Designing a minibinder against a YopX family protein

The target is a bacterial protein of the YopX family, or possibly one domain of it. Its binding site is built mostly from beta strands, which offer backbone hydrogen bonds alongside a patch of hydrophobic side chains.

Target sequence: MRKIIFRAKKTADKEWVLGGYVQAIQTDKETGFNKDTHFVMENNGLANEVDPETVCQYTGLTDKNGRKIFEGDICDFSVFDYNGSDTKYKGVVVYTGSRFMLWKSEKSEYYGSDGGFDLDWVVGQDDEFEIIGNIFYNPELIGD

Starting binder, 64 residues: MDALILQYEEDGDKVTVTALNDDEFDDATTTATKEGNTYTGTVTRLDEDGKPETIFTFKFTPAQ

The predicted pose of the binder on its target:
């Protein structure tokens, strides 16, 4: 089982924070509507309110530089054939179907007629796998 | 809810969760159940009439 780490951007200053993840639901007594609030807490103590659209899971895998690979990371990678020839790709890490995959973008799985790739498999066969950015800071790195 | 102060203690396989929010929650009680690595819980206080009232519910997955 992978180590559990989340990252997200704090609402107060937009800085990243890593830690555990809390979702809290509070019902307004006058209206009956729910307020859904999200937090990431580094250790024991204050849970930092975060933007829920930026909450990313750690995949349990590291790139060639030892950096932890998270959901939303944009990565350069190769897929090798039987003869040792490679095709080079750029993709985003997505969590779908209870697994991490590499998709062409966060909105589009397919590289033409080919589907996305299983992340664990790609990292296992490509020792040059590299994080080059993420969709929050570097959306220009991913083609539409 | 503007702030959440959440404390938890690990003792082997057991984790106790305590929510320490703002001063409106001074007498609040936290209960939680664990499934896998995720706690689902409720923070409750007594209202002015002495009746239980839920302040919030939460789903908490601690970092490992």
């Amino acid at each position: 089982m992978r180590k559990i780490i989340f990252r997200a951007k704090k609402t107060a200053d937009k800085e990243w924070v890593l830690g555990g993840y809390v979702q809290a639901i509070q019902t307004d007594k006058e209206t009956g509507f729910n307020k859904d609030t999200h937090f990431v807490m580094e250790n024991n103590g204050l849970a930092n309110e975060v933007d829920p659209e930026t909450v990313c899971q750690y995949t349990g895998l590291t790139d060639k530089n030892g950096r932890k690979i998270f959901e939303g990371d944009i990565c350069d990678f190769s897929v090798f054939d039987y003869n040792g020839s490679d095709t080079k790709y750029k993709g985003v890490v997505v969590y779908t179907g209870s697994r991490f995959m590499l998709w062409k973008s966060e909105k589009s799985e397919y590289y033409g007629s080919d589907g996305g790739f299983d992340l664990d498999w790609v990292v296992g066969q490509d020792d040059e796998f590299e994080i080059i950015g993420n969709i929050f800071y570097n959306p220009e790195l991913i083609g539409d | 809810m503007d702030a959440l102060i959440l404390q938890y203690e690990e003792d082997g396989d057991k984790v106790t969760v305590t929510a320490l929010n703002d001063d409106e929650f001074d007498d609040a009680t936290t209960t939680a159940t664990k499934e896998g690595n995720t706690y689902t819980g409720t923070v409750t206080r007594l209202d002015e009439d002495g009746k239980p009232e839920t302040i919030f519910t939460f789903k908490f997955t601690p970092a490992q």

Every structure and effect described here comes from comparing computed models of the interface, not from measurement.

At the start, binder residues 4 to 8 run along target residues N44 to A47, while binder T57, K59 and T61 pair their backbone with target I25, Q23 and Y21. Binder L6 and F60 both rest against target V22 and M41. Each mutant is made from the best design so far, called the baseline, and compared with it.

Do L4Y and E53Q bring about stronger predicted binding than the starting design has? No, it weakens. Binder L4 lies against target V22, F39 and A47 and pairs with the A47 backbone, whereas tyrosine only grazes that area. Neutral glutamine also gives up the salt bridge from binder E53 to target K29, so either change could be responsible.

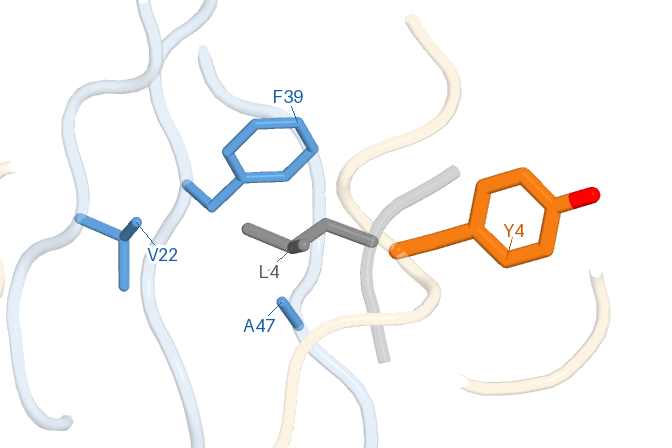
L4Y near target V22, F39 and A47, with the old side chain in gray, the new one in orange and target residues in blue. Here and below, any dashes link polar atoms that lie close in one sampled model; only those that persist from model to model count as bonds in the text.

Do Y8F and I55T hurt or help binding? They are predicted to hurt it badly. Binder Y8 touches target M41 and N44, and I55 brushes target Q26. The changes remove a hydroxyl from one and make the other smaller and more polar, but the mutant cannot be placed reliably on the target, leaving the cause open.

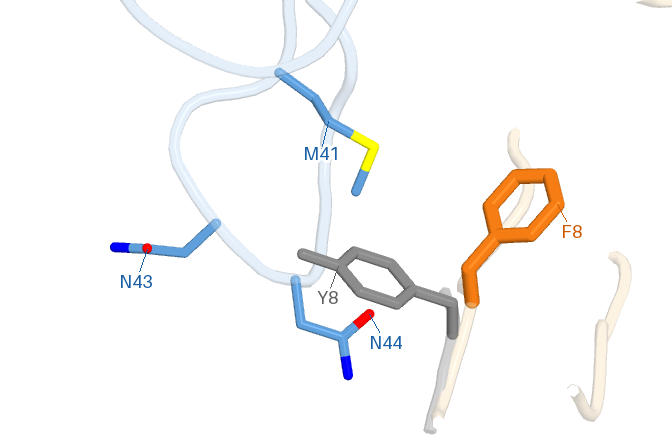
Y8F laid onto the baseline pose, near target M41, N43 and N44.

How do E53I and A63P change predicted affinity? They lower it sharply, and no dependable bound structure emerges. Isoleucine cannot keep the salt bridge to target K29, and proline restricts the loop where binder A63 meets target G19. Either might matter.

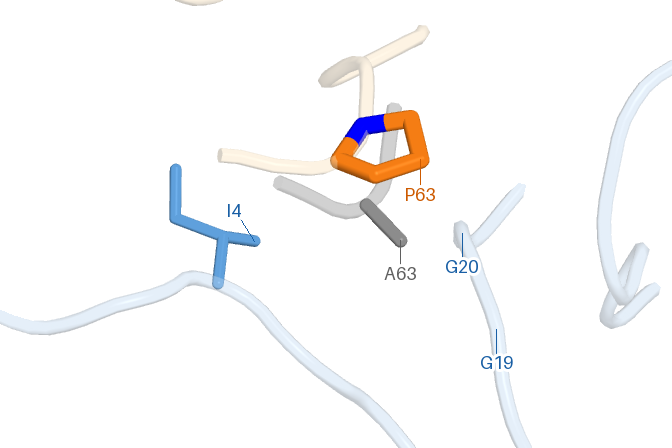
A63P laid onto the baseline pose, near target I4, G19 and G20.

Is E24D an upgrade or a downgrade for binding? It is a predicted upgrade, and it joins the baseline. This binder loop residue keeps its negative charge and shortens by one carbon. Neither version stays in touch with the target, so the contacts do not explain the gain.

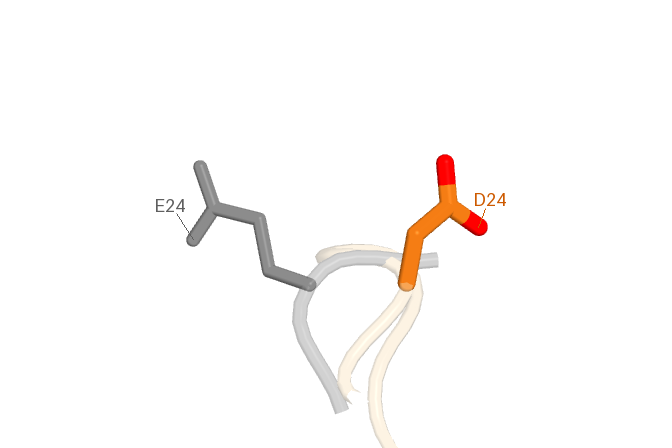
E24D, with no target residue close enough to be drawn.

Do L6P and F60K strengthen binding? No, modelled binding is far weaker, and the binder shifts position. Proline lacks the backbone NH used in strand pairing, and position 6 loses both its hydrogen bond to target G45 and its contact with V22 and M41. Binder K60 still reaches those hydrophobic residues, but brings a charge that probably suits them poorly.

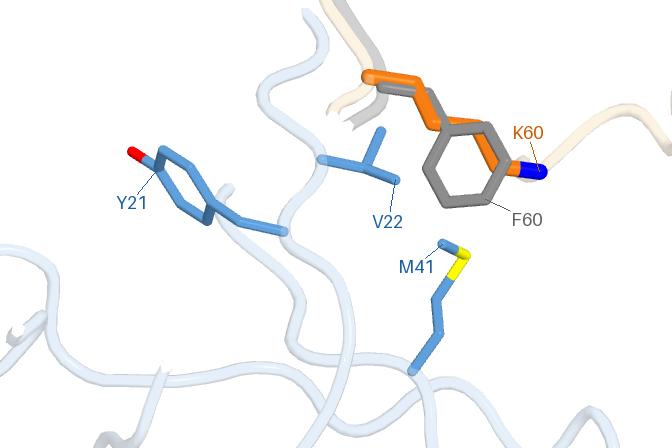
F60K beside target Y21, V22 and M41.

Does F60K help or hurt when paired with F56A? The pair severely hurts predicted binding, and the mutant's placement is uncertain. The binder loses the ring that lies against target Q26 and the one that covers target V22 and M41. Suspicion of lysine grows, although it has not been tested alone.

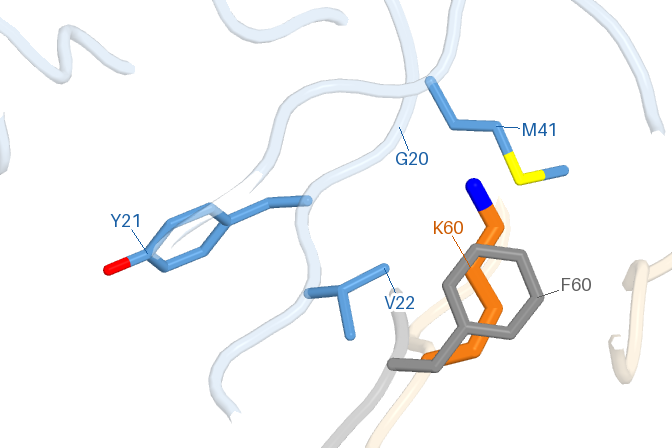
F60K laid onto the baseline pose, near target G20, Y21, V22 and M41.

What do F56I and F58H do to affinity? They are expected to lower it greatly. Binder I56 keeps the contact with target Q26, and both new side chains touch target A24, so the local contacts offer little explanation. The losses appear elsewhere: binder M1 leaves target A24 and F39, and binder L4 leaves target V22.

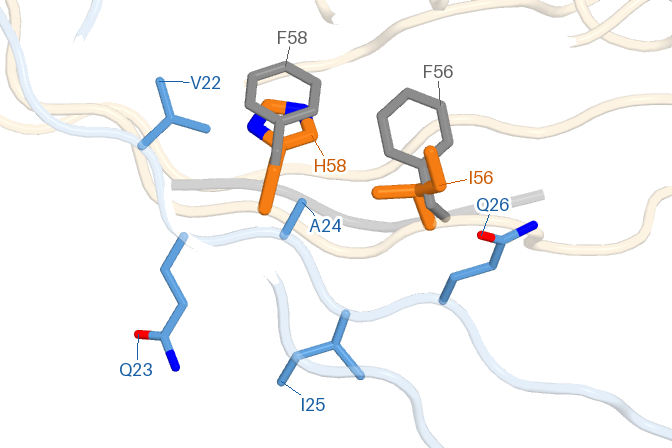
F56I and F58H along target V22, Q23, A24, I25 and Q26.

Is the mutant with A3P and T57E a step up or down? It is a step up in predicted binding, and both changes are kept. Binder A3 has no lasting contact, but proline rests on target T11 and E49. Position 57 keeps its backbone pairing with target I25.

The binder's first strand also slides by two residues: L6 now pairs with target A47 and Y8 with target G45, while L4 makes a backbone hydrogen bond to target E49. Proline may favor this alignment, though its effect cannot be separated from that of T57E.

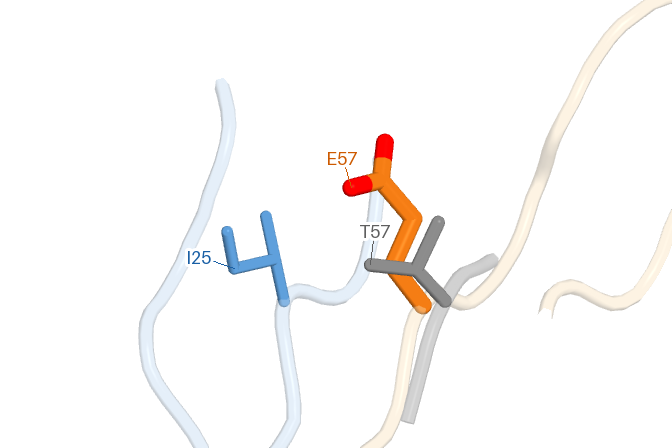
T57E beside target I25.

Do Q7L and F58H give tighter binding than this new baseline? No, predicted binding falls steeply, with no trustworthy structure to inspect. The side chain of binder Q7 hydrogen bonds to the backbone of target N44 and G45, which leucine cannot do. Histidine also adds polarity where binder F58 skims target V22 to A24.

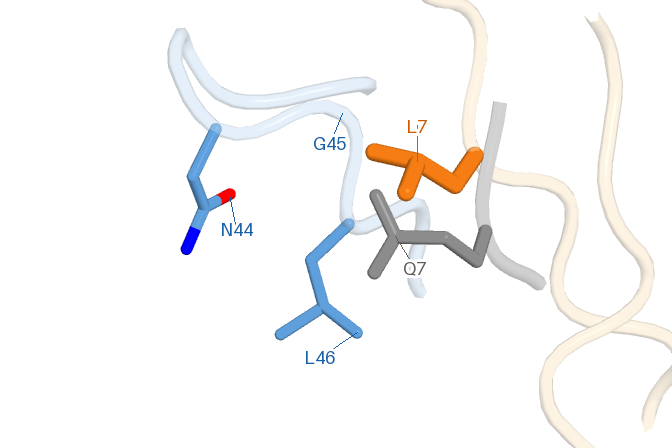
Q7L laid onto the baseline pose, near target N44, G45 and L46.

Do I5Y and Q7Y help or harm binding? They do great harm in the prediction. Binder I5 sits against target L46, a good match of aliphatic side chains, but Y5 finds no stable partner. Binder Y7 still bonds to the backbone of target N44, yet only touches G45. The rings may be too bulky for this stretch.

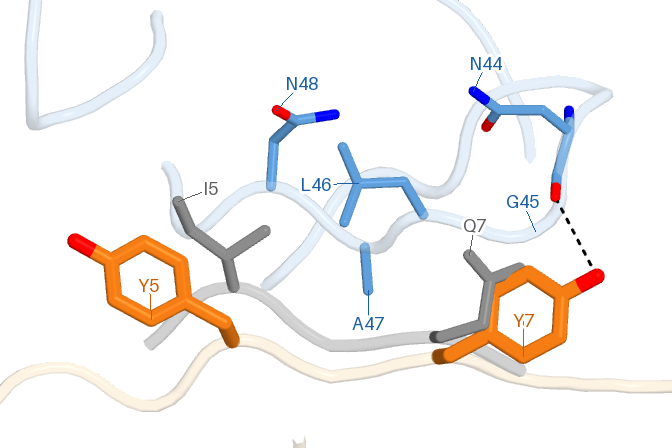
Q7Y and I5Y near target N44, G45, L46, A47 and N48.

How does affinity respond to L4Y and I5N? It is predicted to drop. Tyrosine gives up the hold of binder L4 on target Q26, F39 and E49, and polar asparagine scarcely reaches target L46. Binder Q7 also loses its bonds to the target backbone, suggesting that the disturbance spreads along the strand.

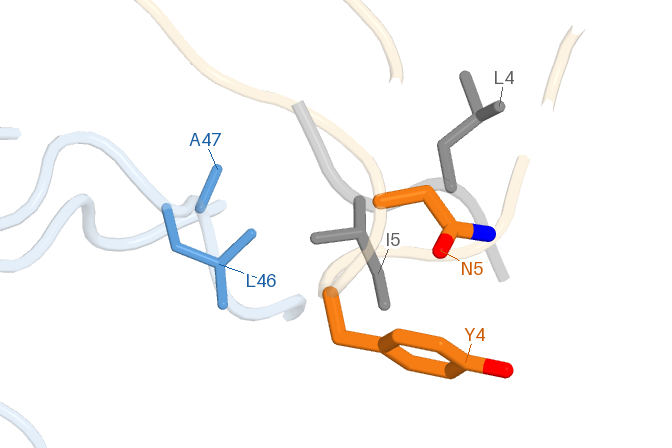
L4Y and I5N near target L46 and A47, with the old binder laid onto the new pose.

Are L4M and F60H an upgrade or a downgrade? They are a large downgrade in computed binding. Methionine touches target A24 and Q26 but no longer F39, while histidine keeps target V22 and loses M41. Thinner hydrophobic contact is a plausible cause, and a salt bridge gained between binder E53 and target K29 does not compensate.

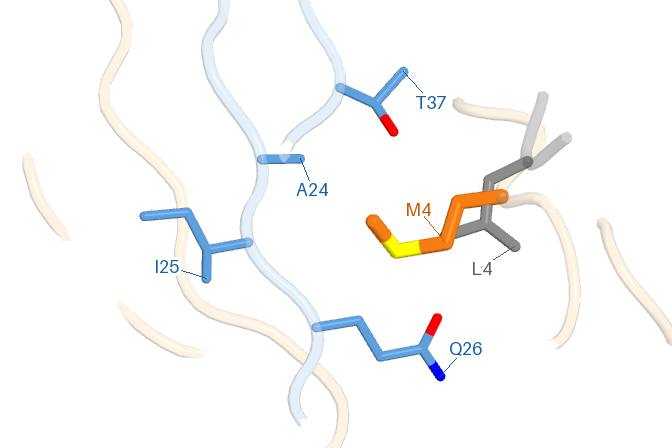
L4M near target A24, I25, Q26 and T37, with the old binder laid onto the new pose.

Do Y8F and F56A produce stronger binding? No, it is modelled as weaker. Binder F8 preserves the tyrosine's contacts with target V22, M41, G45 and A47. Alanine, however, is too short to cover target A24, Q26 and F39 as binder F56 does, making it the likelier cause.

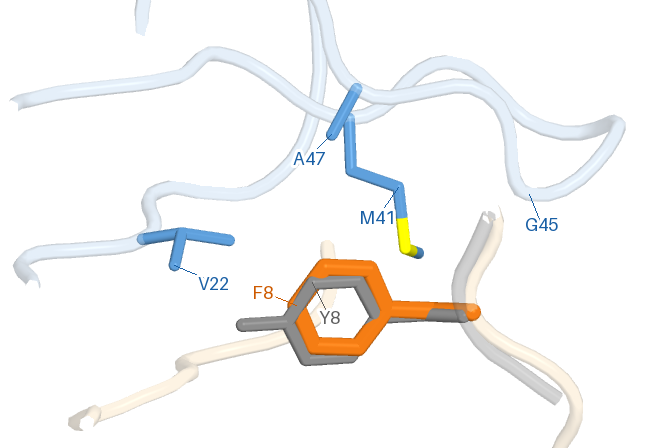
Y8F among target V22, M41, G45 and A47.

Do E57R and A63S hurt or help? Neither: predicted binding is about the same, and the baseline stays. Binder position 57 pairs with target I25 through its backbone, which may be why threonine, glutamate and arginine all fit. Serine at 63 meets target G19 just as alanine does.

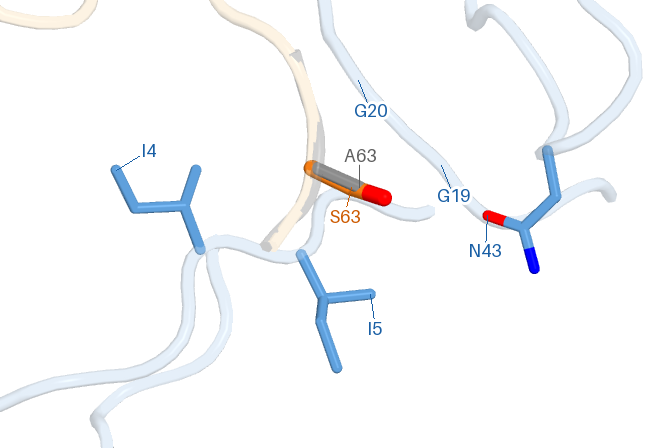
A63S near target I4, I5, G19, G20 and N43.

How does I55A alone change affinity? The predicted loss is large. Binder I55 pairs with the backbone of target T27, whereas alanine loses that bond and merely brushes Q26. Binder D24, which in this baseline forms a salt bridge with target K29, loses that too. Beta-branched side chains favor strands, so isoleucine may hold the backbone in shape for pairing.

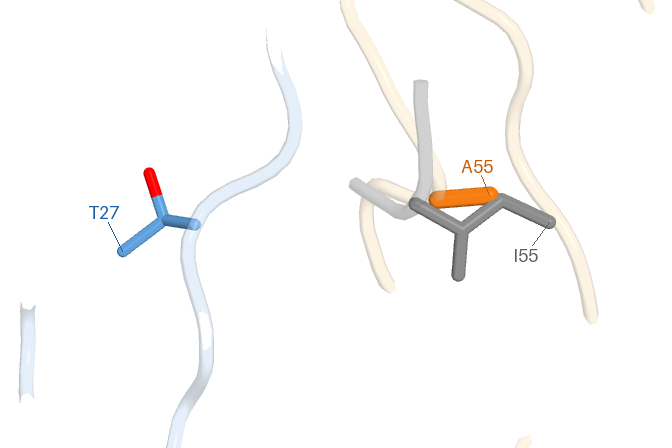
I55A beside target T27.

Is the mutant with P3R and K59N a gain or a setback? It is a major setback for predicted binding, with no convincing bound arrangement. Arginine replaces the rigid proline next to target T11 and E49. Asparagine, a poor strand former, might unsettle the backbone pairing of binder position 59 with target Q23.

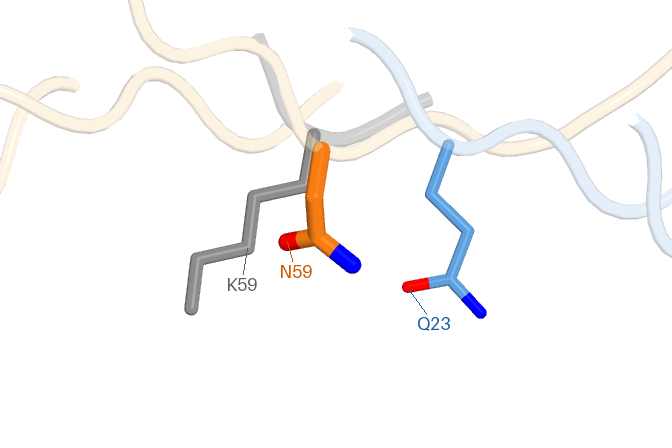
K59N beside target Q23.

Do L6Q and F60Y improve on the baseline's binding? No, it is predicted to be much weaker, and the complex cannot be modelled with confidence. Binder L6 lies on target F39, and binder F60 on target V22 and M41. Both changes bring polar groups to this oily surface, where shedding their water is probably costly.

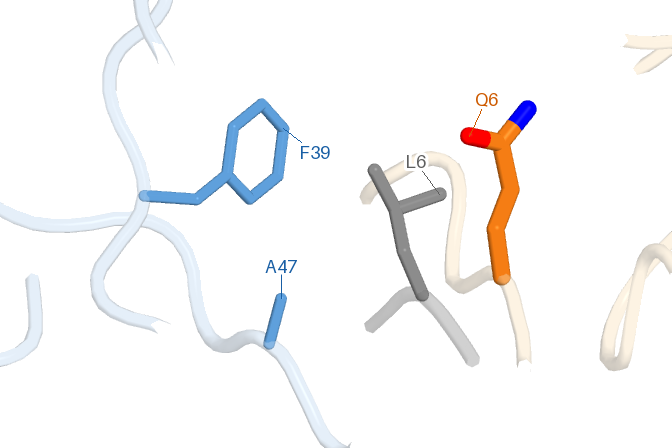
L6Q laid onto the baseline pose, near target F39 and A47.

Do L4K and P62G help or hinder? Neither, as computed binding hardly moves, so they are not kept. Lysine's long carbon chain can stand in for leucine against target Q26 and F39, and its backbone pairs with target E49. Binder position 62 only skirts target I4 and G20, whether as proline or glycine.

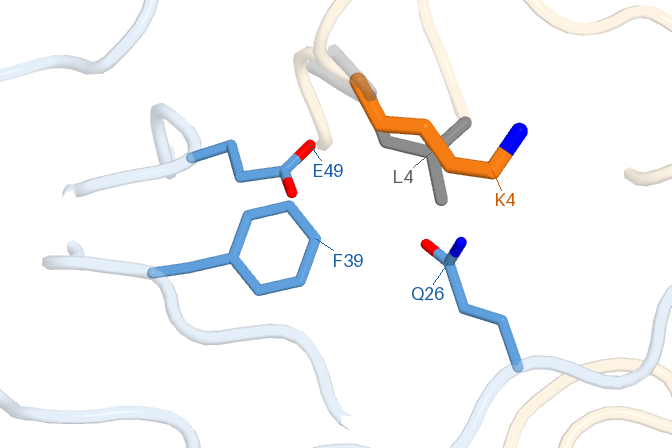
L4K beside target Q26, F39 and E49.

What effect do Y8L and F60I have on affinity? They are predicted to raise it, and both enter the baseline. Binder L8 keeps target M41 and the G45 backbone bond, and binder I60 keeps target V22. Each touches less than the ring it replaces, but binder L6 gains contact with target A47, and binder E10 with target M41. Smaller hydrophobic side chains may let their neighbors settle closer.

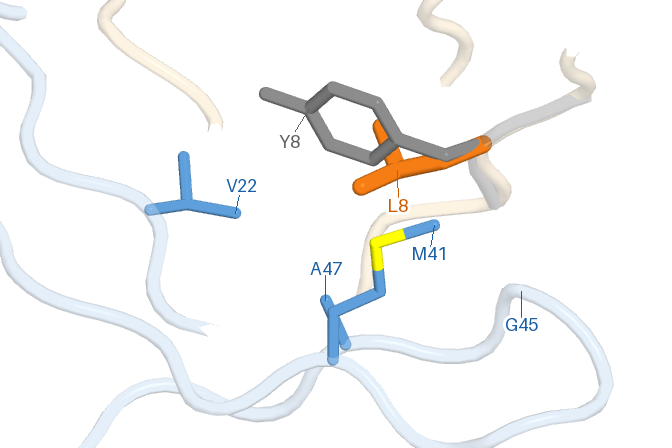
Y8L among target V22, M41, G45 and A47.

The best design carries A3P, Y8L, E24D, T57E and F60I. Its interface is modelled with confidence, and its predicted binding is far better than that of the start.

Final binder: MDPLILQLEEDGDKVTVTALNDDDFDDATTTATKEGNTYTGTVTRLDEDGKPETIFEFKITPAQ

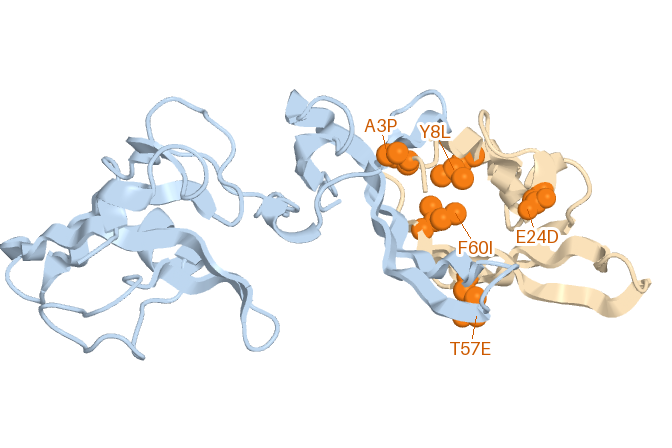
The whole final complex, with the target in pale blue, the binder in pale orange and side chains that differ from the start as orange spheres.

For this target, the predictions favor a binder that pairs with two strand edges. Binder L6 and L8 bond to the backbone of target A47 and G45, while binder I55, E57, K59 and T61 bond to target T27, I25, Q23 and Y21. Position 55 does much better with isoleucine than alanine, whereas 57 accepts either charge.

They also favor hydrophobic side chains along these strands: binder I5 on target L46, L6 on F39, L8 on M41, I60 on V22, and the large F56 across A24, Q26 and F39. Around that core, the preferred binder has proline at 3, a leucine or lysine chain at 4, glutamine at 7 to reach the target backbone, and aspartate at 24 near target K29.

The predictions argue against polar or charged side chains at binder positions 6 and 60, proline at 6, tyrosine at 4 or 5, histidine at 58, and alanine at 55 or 56. Only E24D and I55A are tested alone, so the other preferences are inferences from paired changes.